Designing a minibinder against the chaperone CesT

The target is CesT, the Tir chaperone protein, here from Burkholderiales.

Target sequence: MSREVAEGLTQFFQSLLDEEGINRGQVQWDEQAQTSDLIFKFDGRNYILIADADDVDFVRLLFPNFWPIENDAELAGALQAISFVNSHCKGVKVHATPDNTNMAATIEFLLTAGQPQMSSALFLRYLRMLNNGAEEFARVMRAMAAPQQG

The starting design is a 94-residue minibinder: MELEEIIDRFARRFGFDFNLSGNPRFILNIFFTEGDDSDLPVVFDLLRDYLGSVVDRERGVRYLKRVLSRLREEHGVDDEVFDAIIRAIEEAAR

Predicted starting complex, target first:
């Protein structure tokens, strides 16, 4: 039951990609996580939409591994950039991956899994918001690292 | 021939691994553990795809080279294979 509902959600989002002429991606079931994952590309960037069979109304949209973290000092400095982005960019949260080797951006939202409704235009706006948060994170990190002379 | 095709080719070759979320460390480690030279084209496609998805391309290149160097130490990688992957990374970054 809940697996079928989660797979219905990823299929629904595939139909939104179809409406926009975007490659519909690949759906995969993650047995350990109990999630249906839609892996797809938009504007050259890779995204994952995650439908959780254990919480079917809760959806995660993920832009993974967008900025490799090179060392512990850089990880420590990233906290300021995370704070800035998450307090100034609409809807997105940026965060380190669980192993602290990379950055990811996430938007999480609720919808009624049995009757999911979202326009394809709104779905693309979420993707652009993810991308904007990731780009802003990178911009802030570059600004913090820039030497000041003179 | 995009991401879904690349993932499918890798999964068929090395067994189904649903968590290919574009993490090149896992991709390269699987290749060095179980792969051979005939797998290089799909590895190159995955690395090219990863670099296209990183916000800072130059940083992505540095990361891939760092991962590759560590795996070379861990697995004892053939110099010709190592150099081929380095060339593919540099070409994909152009």
């Amino acid at each position: 039951m809940s697996r079928e509902v989660a797979e219905g959600l990823t299929q629904f989002f595939q139909s939104l990609l179809d409406e926009e002429g975007i490659n519909r991606g690949q759906v995969q079931w993650d047995e350990q996580a109990q999630t249906s994952d839609l892996i797809f590309k938009f504007d050259g960037r890779n995204y994952i939409l995650i439908a959780d069979a254990d919480d079917v109304d809760f959806v995660r949209l993920l832009f993974p591994n967008f900025w490799p973290i090179e060392n512990d000092a850089e990880l420590a400095g990233a906290l300021q950039a995370i704070s800035f982005v998450n307090s100034h960019c609409k809807g997105v949260k940026v965060h380190a991956t669980p192993d602290n080797t990379n950055m990811a951006a996430t938007i999480e939202f609720l919808l009624t899994a049995g009757q999911p409704q979202m326009s394809s235009a709104l779905f693309l706006r979420y993707l652009r918001m993810l991308n904007n948060g990731a780009e802003e994170f990178a911009r802030v990190m570059r600004a913090m690292a820039a030497p000041q002379q003179g | 021939m995009e991401l879904e095709e690349i993932i499918d080719r890798f999964a068929r070759r090395f067994g189904f691994d649903f968590n290919l979320s574009g993490n090149p460390r896992f991709i390269l480690n699987i290749f060095f553990t179980e792969g051979d030279d005939s797998d290089l084209p799909v590895v190159f496609d995955l690395l090219r795809d990863y670099l296209g998805s990183v916000v800072d391309r130059e940083r992505g290149v540095r990361y891939l080279k760092r991962v590759l160097s560590r795996l070379r130490e861990e697995h004892g990688v053939d110099d010709e294979v190592f150099d081929a992957i380095i060339r593919a990374i540099e070409e994909a970054a152009r």

All structures and binding effects here are model predictions, and experiments might show something different.

The binder's first helix rests Leu3, Glu4 and Ile7 against target Phe40, Gln26 and Ile39, respectively. From its third helix, Asp49 and Ser53 hydrogen-bond to target Asn46. Binder Val55 lies against target Phe63 and Phe66, while the fourth helix presents Arg59, Arg62, Tyr63 and Arg66 to the target loop around Pro68 and Glu70. Substitutions are always made in the binder, and each design is built on and compared with the working design, the best so far.

Design 1. What does glutamine in place of Asn19 do, at a loop position with no lasting target contact? Result: The score is essentially unchanged, and the working design stays. Gln19 finds no partner either, so the slightly longer amide probably makes little difference.

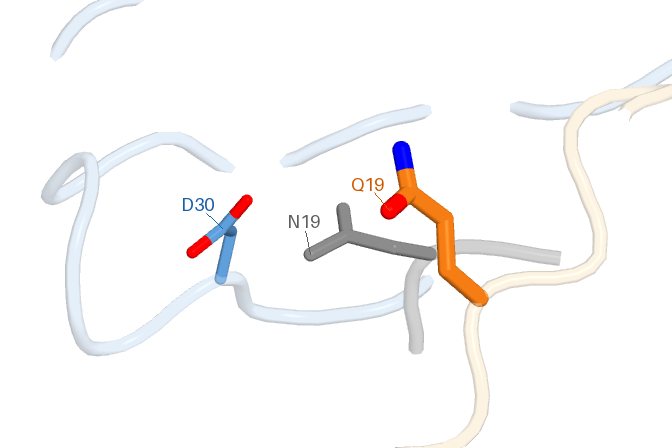
Glutamine in place of Asn19 near target Asp30, with the old side chain gray, the new one orange and target residues blue. These views use one predicted model apiece and draw its polar contacts as dashes; the text counts only contacts that most of the models share.

Design 2. What follows from isoleucine in place of Glu2, glycine in place of Leu3 and serine in place of Asp56? Glu2 is free of the target, Leu3 meets target Phe40, and Asp56 grazes target Phe66 and Trp67. Result: This design is inferior by the score. Ile2 stays free, Ser56 only brushes Phe66, and Gly3 loses contact. Trading a hydrophobic side chain for helix-weakening glycine is a plausible cause, though untested alone.

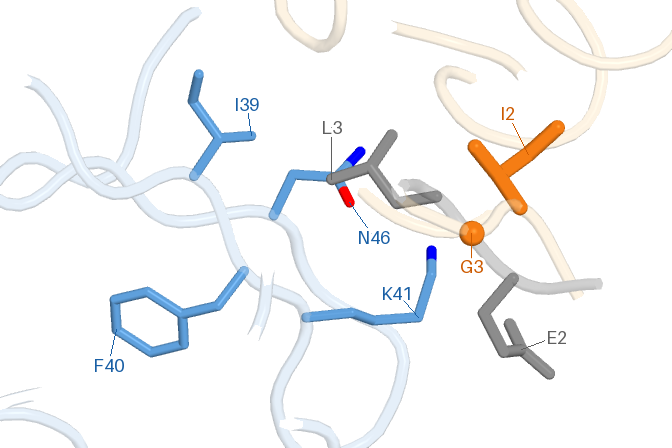
Glycine in place of Leu3 and isoleucine in place of Glu2, with target Ile39, Phe40, Lys41 and Asn46.

Design 3. How does the binder fare with lysine in place of Glu4, methionine in place of Ser21 and valine in place of Arg59? Glu4 touches target Gln26, and Ser21 makes a backbone hydrogen bond with target Asn65. Arg59 lies along target Trp67 and Pro68, bonds to the Pro68 backbone and forms salt bridges with target Glu70 and Glu74. Result: By the score, it is inferior. Lys4 and Met21 preserve the old contacts, but Val59 keeps only the nonpolar ones, and binder Arg62 also loses target Glu70. Weaker charge pairing is the likely cost.

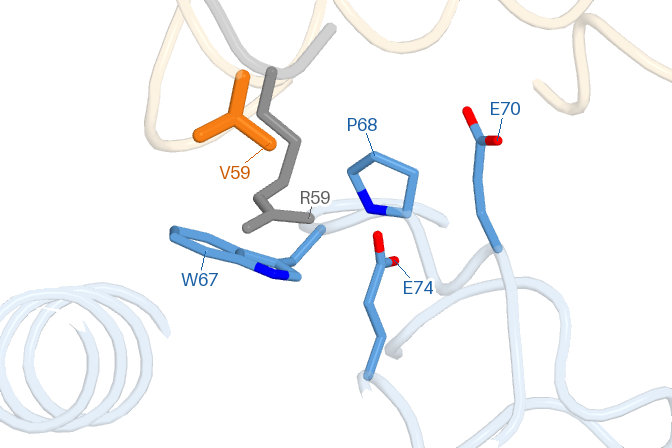
Valine in place of Arg59, with target Trp67, Pro68, Glu70 and Glu74.

Design 4. What about isoleucine in place of Leu3, tyrosine in place of Phe16 and tyrosine in place of Arg66? Leu3 contacts target Phe40, Phe16 has no target partner, and Arg66 leans on target Glu70. Result: The combination is far inferior by the score. Ile3 moves to target Lys41, and neither tyrosine engages the target. Removing a positive charge beside Glu70 may contribute, but the contacts hardly explain so large a drop.

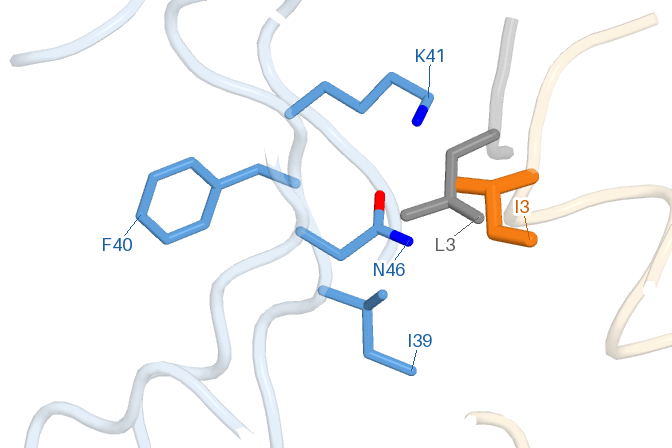
Isoleucine in place of Leu3, with target Ile39, Phe40, Lys41 and Asn46.

Design 5. Does histidine in place of Gly22, a loop residue that skims target Asn65, make a difference? Result: The two designs are about level by the score, so the working design stays. His22 touches and hydrogen-bonds to target Asn46, and binder Arg25 pairs with target Asp99. The ring evidently fits, but added contacts need not improve predicted binding.

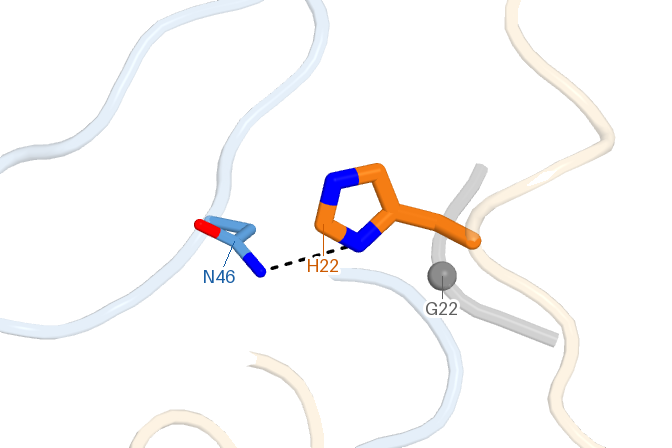
Histidine in place of Gly22, with target Asn46.

Design 6. What happens with tyrosine in place of Val54, glutamate in place of Val55 and proline in place of Gly60? Val54 lightly touches target Arg45, Asn65, Phe66 and Pro68, and Gly60 grazes Pro68. Val55 nestles against target Phe63, Phe66, Ala134 and Glu135, with a backbone-to-backbone hydrogen bond to Phe66. Result: This design is far inferior by the score, and its position on the target cannot be reliably predicted. A negative charge among aromatic rings and beside Glu135, a bulky tyrosine or a proline within a helix could each be responsible.

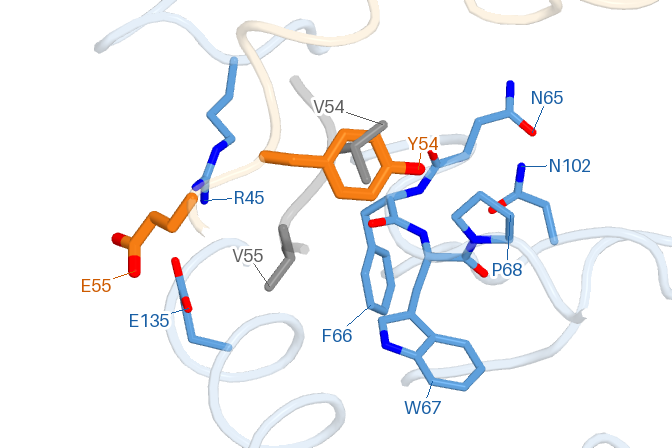
Glutamate in place of Val55 and tyrosine in place of Val54, laid onto the earlier pose, with target residues including Arg45, Phe66, Pro68 and Glu135.

Design 7. What comes of methionine in place of Phe18, phenylalanine in place of Asp49 and histidine in place of Arg59? Phe18 brushes target Gln28 and Ile39, Asp49 bonds to target Lys41 and Asn46, and Arg59 bridges target Glu70 and Glu74. Result: The score marks it as inferior. The binder shifts, Met18 loses contact, and Phe49 touches Asn46 without a hydrogen bond. His59 hydrogen-bonds to target Trp67, Pro68 and Glu74 but makes no salt bridge. A shorter, mostly neutral side chain probably suits this acidic patch less well, although the other substitutions may share the blame.

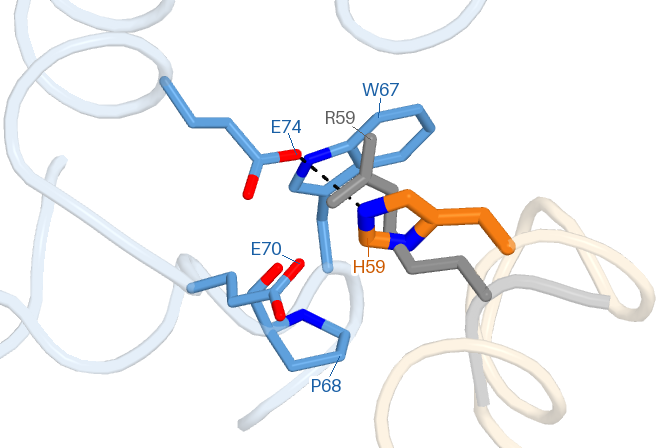
Histidine in place of Arg59, with target Trp67, Pro68, Glu70 and Glu74.

Design 8. Does isoleucine in place of Arg25 matter, at a second-helix position with no stable target contact in the working design? Result: The score holds roughly steady, and the substitution is not kept. Ile25 only grazes target Thr101, which suggests that little is gained or lost at this edge.

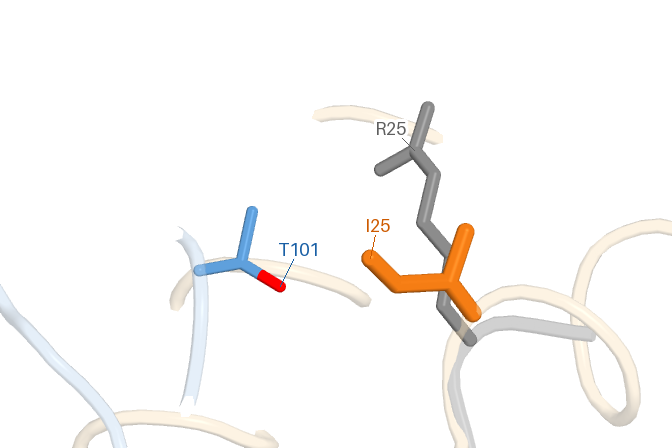
Isoleucine in place of Arg25, with target Thr101.

Design 9. What is the effect of asparagine in place of Arg62, which forms a salt bridge with target Glu70? Result: This single substitution is inferior by the score. Asn62 no longer engages the target, and a new bridge from binder Arg66 to Glu70 does not make up for it. Arginine's reach and charge appear to count here.

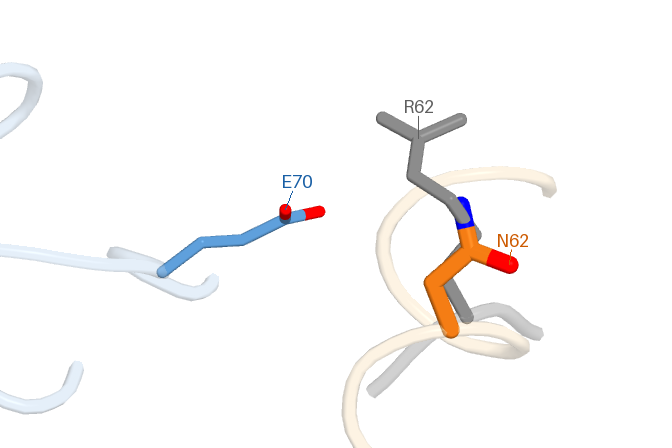
Asparagine in place of Arg62, with target Glu70.

Design 10. How do asparagine in place of Asp8, histidine in place of Gly22 and alanine in place of Val42 perform together? Asp8 skims target Gln26, Gly22 skims target Asn65, and Val42 has no target partner. Result: Superior by the score, this becomes the working design, carrying all three forward. His22 now lies against target Ile48 and Pro64, Asn8 brushes target Gln28, and Ala42 stays free. Binder Glu4 and Leu20 gain contact with target Ile39, and Arg25 pairs with target Asp99. Better coverage of the hydrophobic strand surface may explain the gain, but His22 alone changed little in design 5, so no one substitution earns the credit.

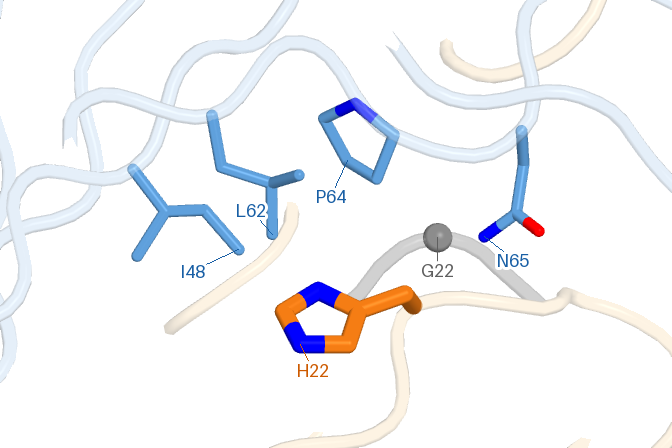
Histidine in place of Gly22, with target Ile48, Leu62, Pro64 and Asn65.

Design 11. What do phenylalanine in place of Leu3, glutamine in place of Glu4 and leucine in place of Asn23 bring? Leu3 now touches target Asn46, Glu4 meets target Ile39 and hydrogen-bonds to Gln28, and binder Asn23 grazes target Asn65, Thr101 and Asn102. Result: The design is inferior by the score. Phe3 spreads across target Ile39, Lys41 and Asn46, Gln4 moves to target Arg24 and Gly25, and Leu23 only brushes Asn65. Binder His22 and Arg25 lose their partners, so local gains may come at the expense of the wider fit.

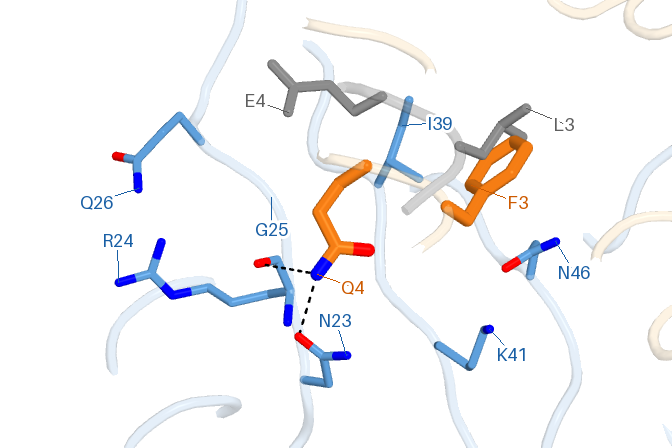
Glutamine in place of Glu4 and phenylalanine in place of Leu3, with target residues including Arg24, Gly25, Ile39, Lys41 and Asn46.

Design 12. What does serine in place of Asp49 do? The aspartate has a salt bridge with target Lys41 and a hydrogen bond to target Asn46. Result: The serine design is superior by the score and becomes the working design. Ser49 keeps the Asn46 bond but gives up the bridge, and binder Glu4 adds a contact with target Gly25. A small neutral group may supply that bond with less cost for shedding water, while Lys41 has another partner in binder Glu2.

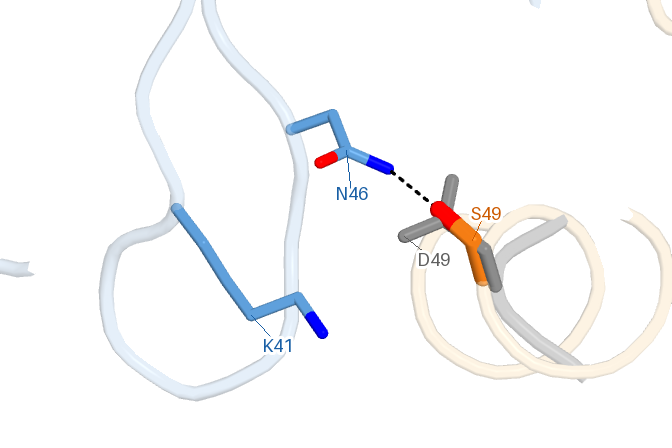
Serine in place of Asp49, with target Lys41 and Asn46.

Design 13. What results from alanine in place of Phe18, arginine in place of Gly52 and alanine in place of Asp79? Phe18 now rests on target Gln28, Gly52 skims target Gly44 and Arg45, and Asp79 makes no target contact. Result: By the score, this is far inferior. Ala18 only grazes Gln28, and Ala79 stays free. Arg52 brings a positive charge near target Lys41, which loses its bridge to binder Glu2. Repulsion and lost packing may both contribute.

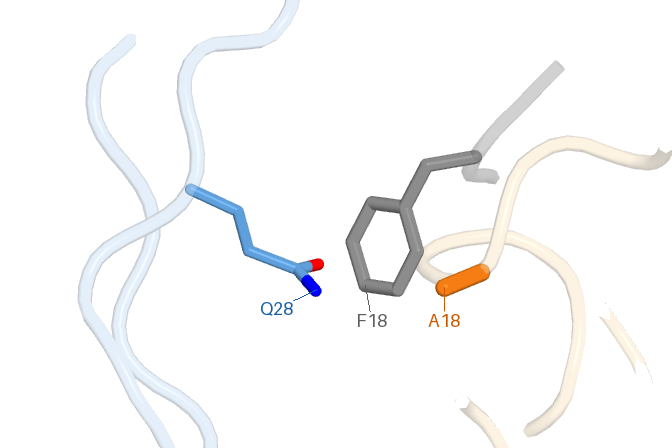
Alanine in place of Phe18 beside target Gln28, with the old binder laid onto the new pose.

Design 14. And threonine in place of Asp17, arginine in place of Gly52 and phenylalanine in place of Tyr63? Asp17 is free of the target, Gly52 lies by target Gly44 and Arg45, and Tyr63 sits against target Pro68. Result: This set is far inferior by the score. Thr17 remains free and Phe63 keeps Pro68, but the binder shifts. Arg52 again approaches target Lys41, and the bridge from binder Glu2 again breaks. That makes Arg52 the leading suspect, though it is never tested alone.

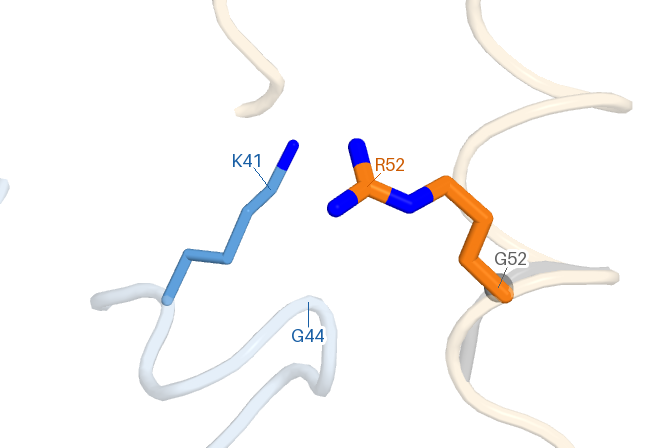
Arginine in place of Gly52, with target Lys41 and Gly44.

Design 15. What changes with proline in place of Glu2, aspartate in place of Glu4 and leucine in place of Phe18? Glu2 bonds to target Asn23 and Lys41, Glu4 touches target Gly25 and Ile39 and bonds to Gln28, and Phe18 rests on Gln28. Result: The score shows a far inferior design. Pro2 loses both partners, the shorter Asp4 bonds to the target Gln26 backbone instead of Gln28, and Leu18 retains its contact. Disrupting the polar network at the binder's N-terminus is a likely cause.

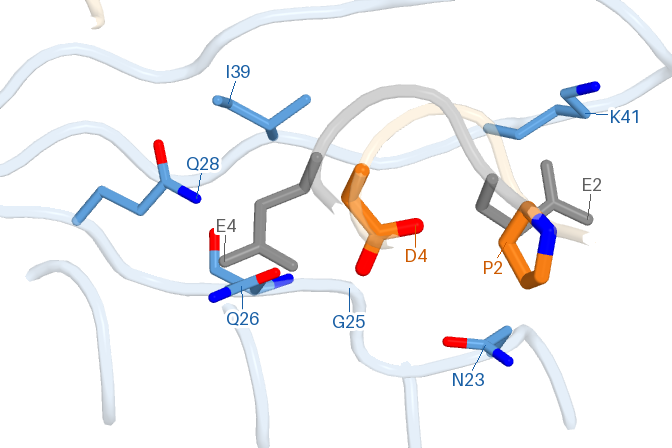
Aspartate in place of Glu4 and proline in place of Glu2, with target Asn23, Gly25, Gln26, Gln28, Ile39 and Lys41.

Design 16. How does the binder respond to arginine in place of His22, glutamate in place of Arg25 and histidine in place of Tyr50? His22 contacts target Ile48 and Pro64, Arg25 pairs with target Asp99, and Tyr50 brushes target Asn65, Pro68 and Asn102. Result: It comes out inferior by the score. Arg22 and Glu25 both disengage, and His50 only skims Asn65. Losing the ring contact and placing an acid near Asp99 could each hurt.

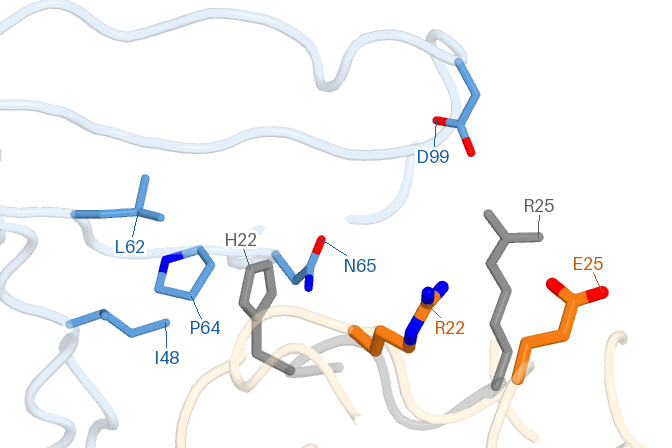
Arginine in place of His22 and glutamate in place of Arg25, with target Ile48, Leu62, Pro64, Asn65 and Asp99.

Design 17. What does alanine in place of Phe18, the ring resting on target Gln28, do by itself? Result: It is inferior by the score, though less so than design 13. Ala18 still touches Gln28, but binder Glu4 loses its bond to that residue and binder Leu20 leaves target Asp37. The ring may help position its neighbours.

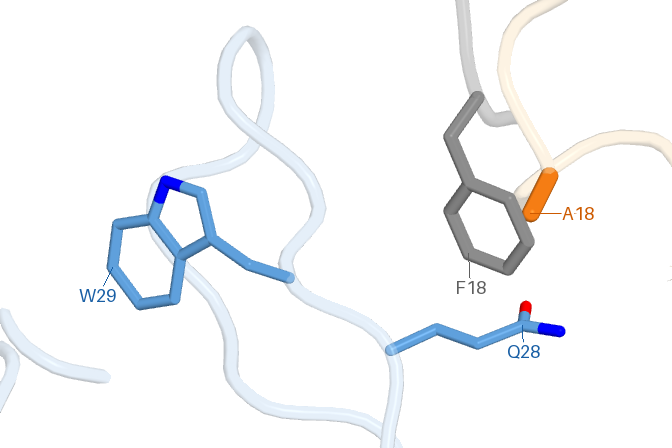
Alanine in place of Phe18, with target Gln28 and Trp29.

Design 18. What about aspartate in place of Asn19, glutamine in place of His22 and glutamate in place of Ser53? Asn19 has no lasting partner, His22 meets target Ile48 and Pro64, and Ser53 hydrogen-bonds to the target Asn46 backbone. Result: The design is far inferior by the score, with no dependable predicted binding arrangement. Asp19 might be repelled by target Asp30 and Asp37, or Glu53 might be too large for the serine's site, but no contacts are available to check this.

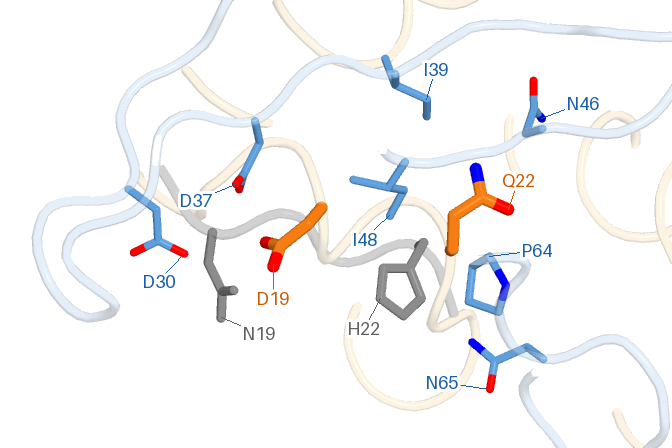
Glutamine in place of His22 and aspartate in place of Asn19, with target residues including Asp30, Asp37, Ile48 and Pro64.

The best overall is design 12, with Asn8, His22, Ala42 and Ser49. It is far superior to the starting design by the score, and its interface is predicted with confidence.

Final sequence: MELEEIINRFARRFGFDFNLSHNPRFILNIFFTEGDDSDLPAVFDLLRSYLGSVVDRERGVRYLKRVLSRLREEHGVDDEVFDAIIRAIEEAAR

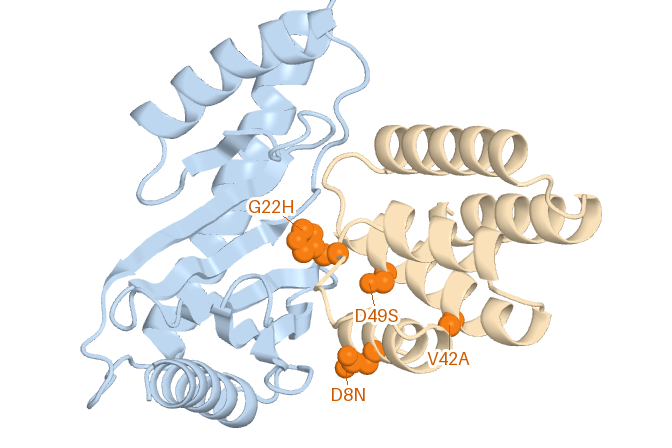
The final complex, with the target pale blue, the binder pale orange and side chains that differ from the start as orange spheres.

What does this target want from a binder? The predictions favor long, positive side chains facing target Glu70 and Glu74, supplied by binder Arg59, Arg62 and Arg66, with the clearest evidence for Arg62. Beside them, they favor keeping a compact hydrophobic residue, binder Val55, against target Phe63, Phe66 and Trp67, and a ring at binder position 63 against target Pro68.

On the target's strands, the predictions favor small hydrogen-bonding residues at binder positions 49 and 53, facing target Asn46. Binder Leu3, Leu20 and His22 cover the surface around target Ile39 and Ile48, Phe18 provides bulk by target Gln28, and Glu2 and Glu4 reach target Lys41 and Gln28.

The changes to avoid are shortening the fourth-helix arginines or removing the Phe18 ring. On the weaker evidence of combined substitutions, the predictions also disfavor arginine at binder position 52 near target Lys41, acids at binder positions 53 and 55, and proline at 2 or 60.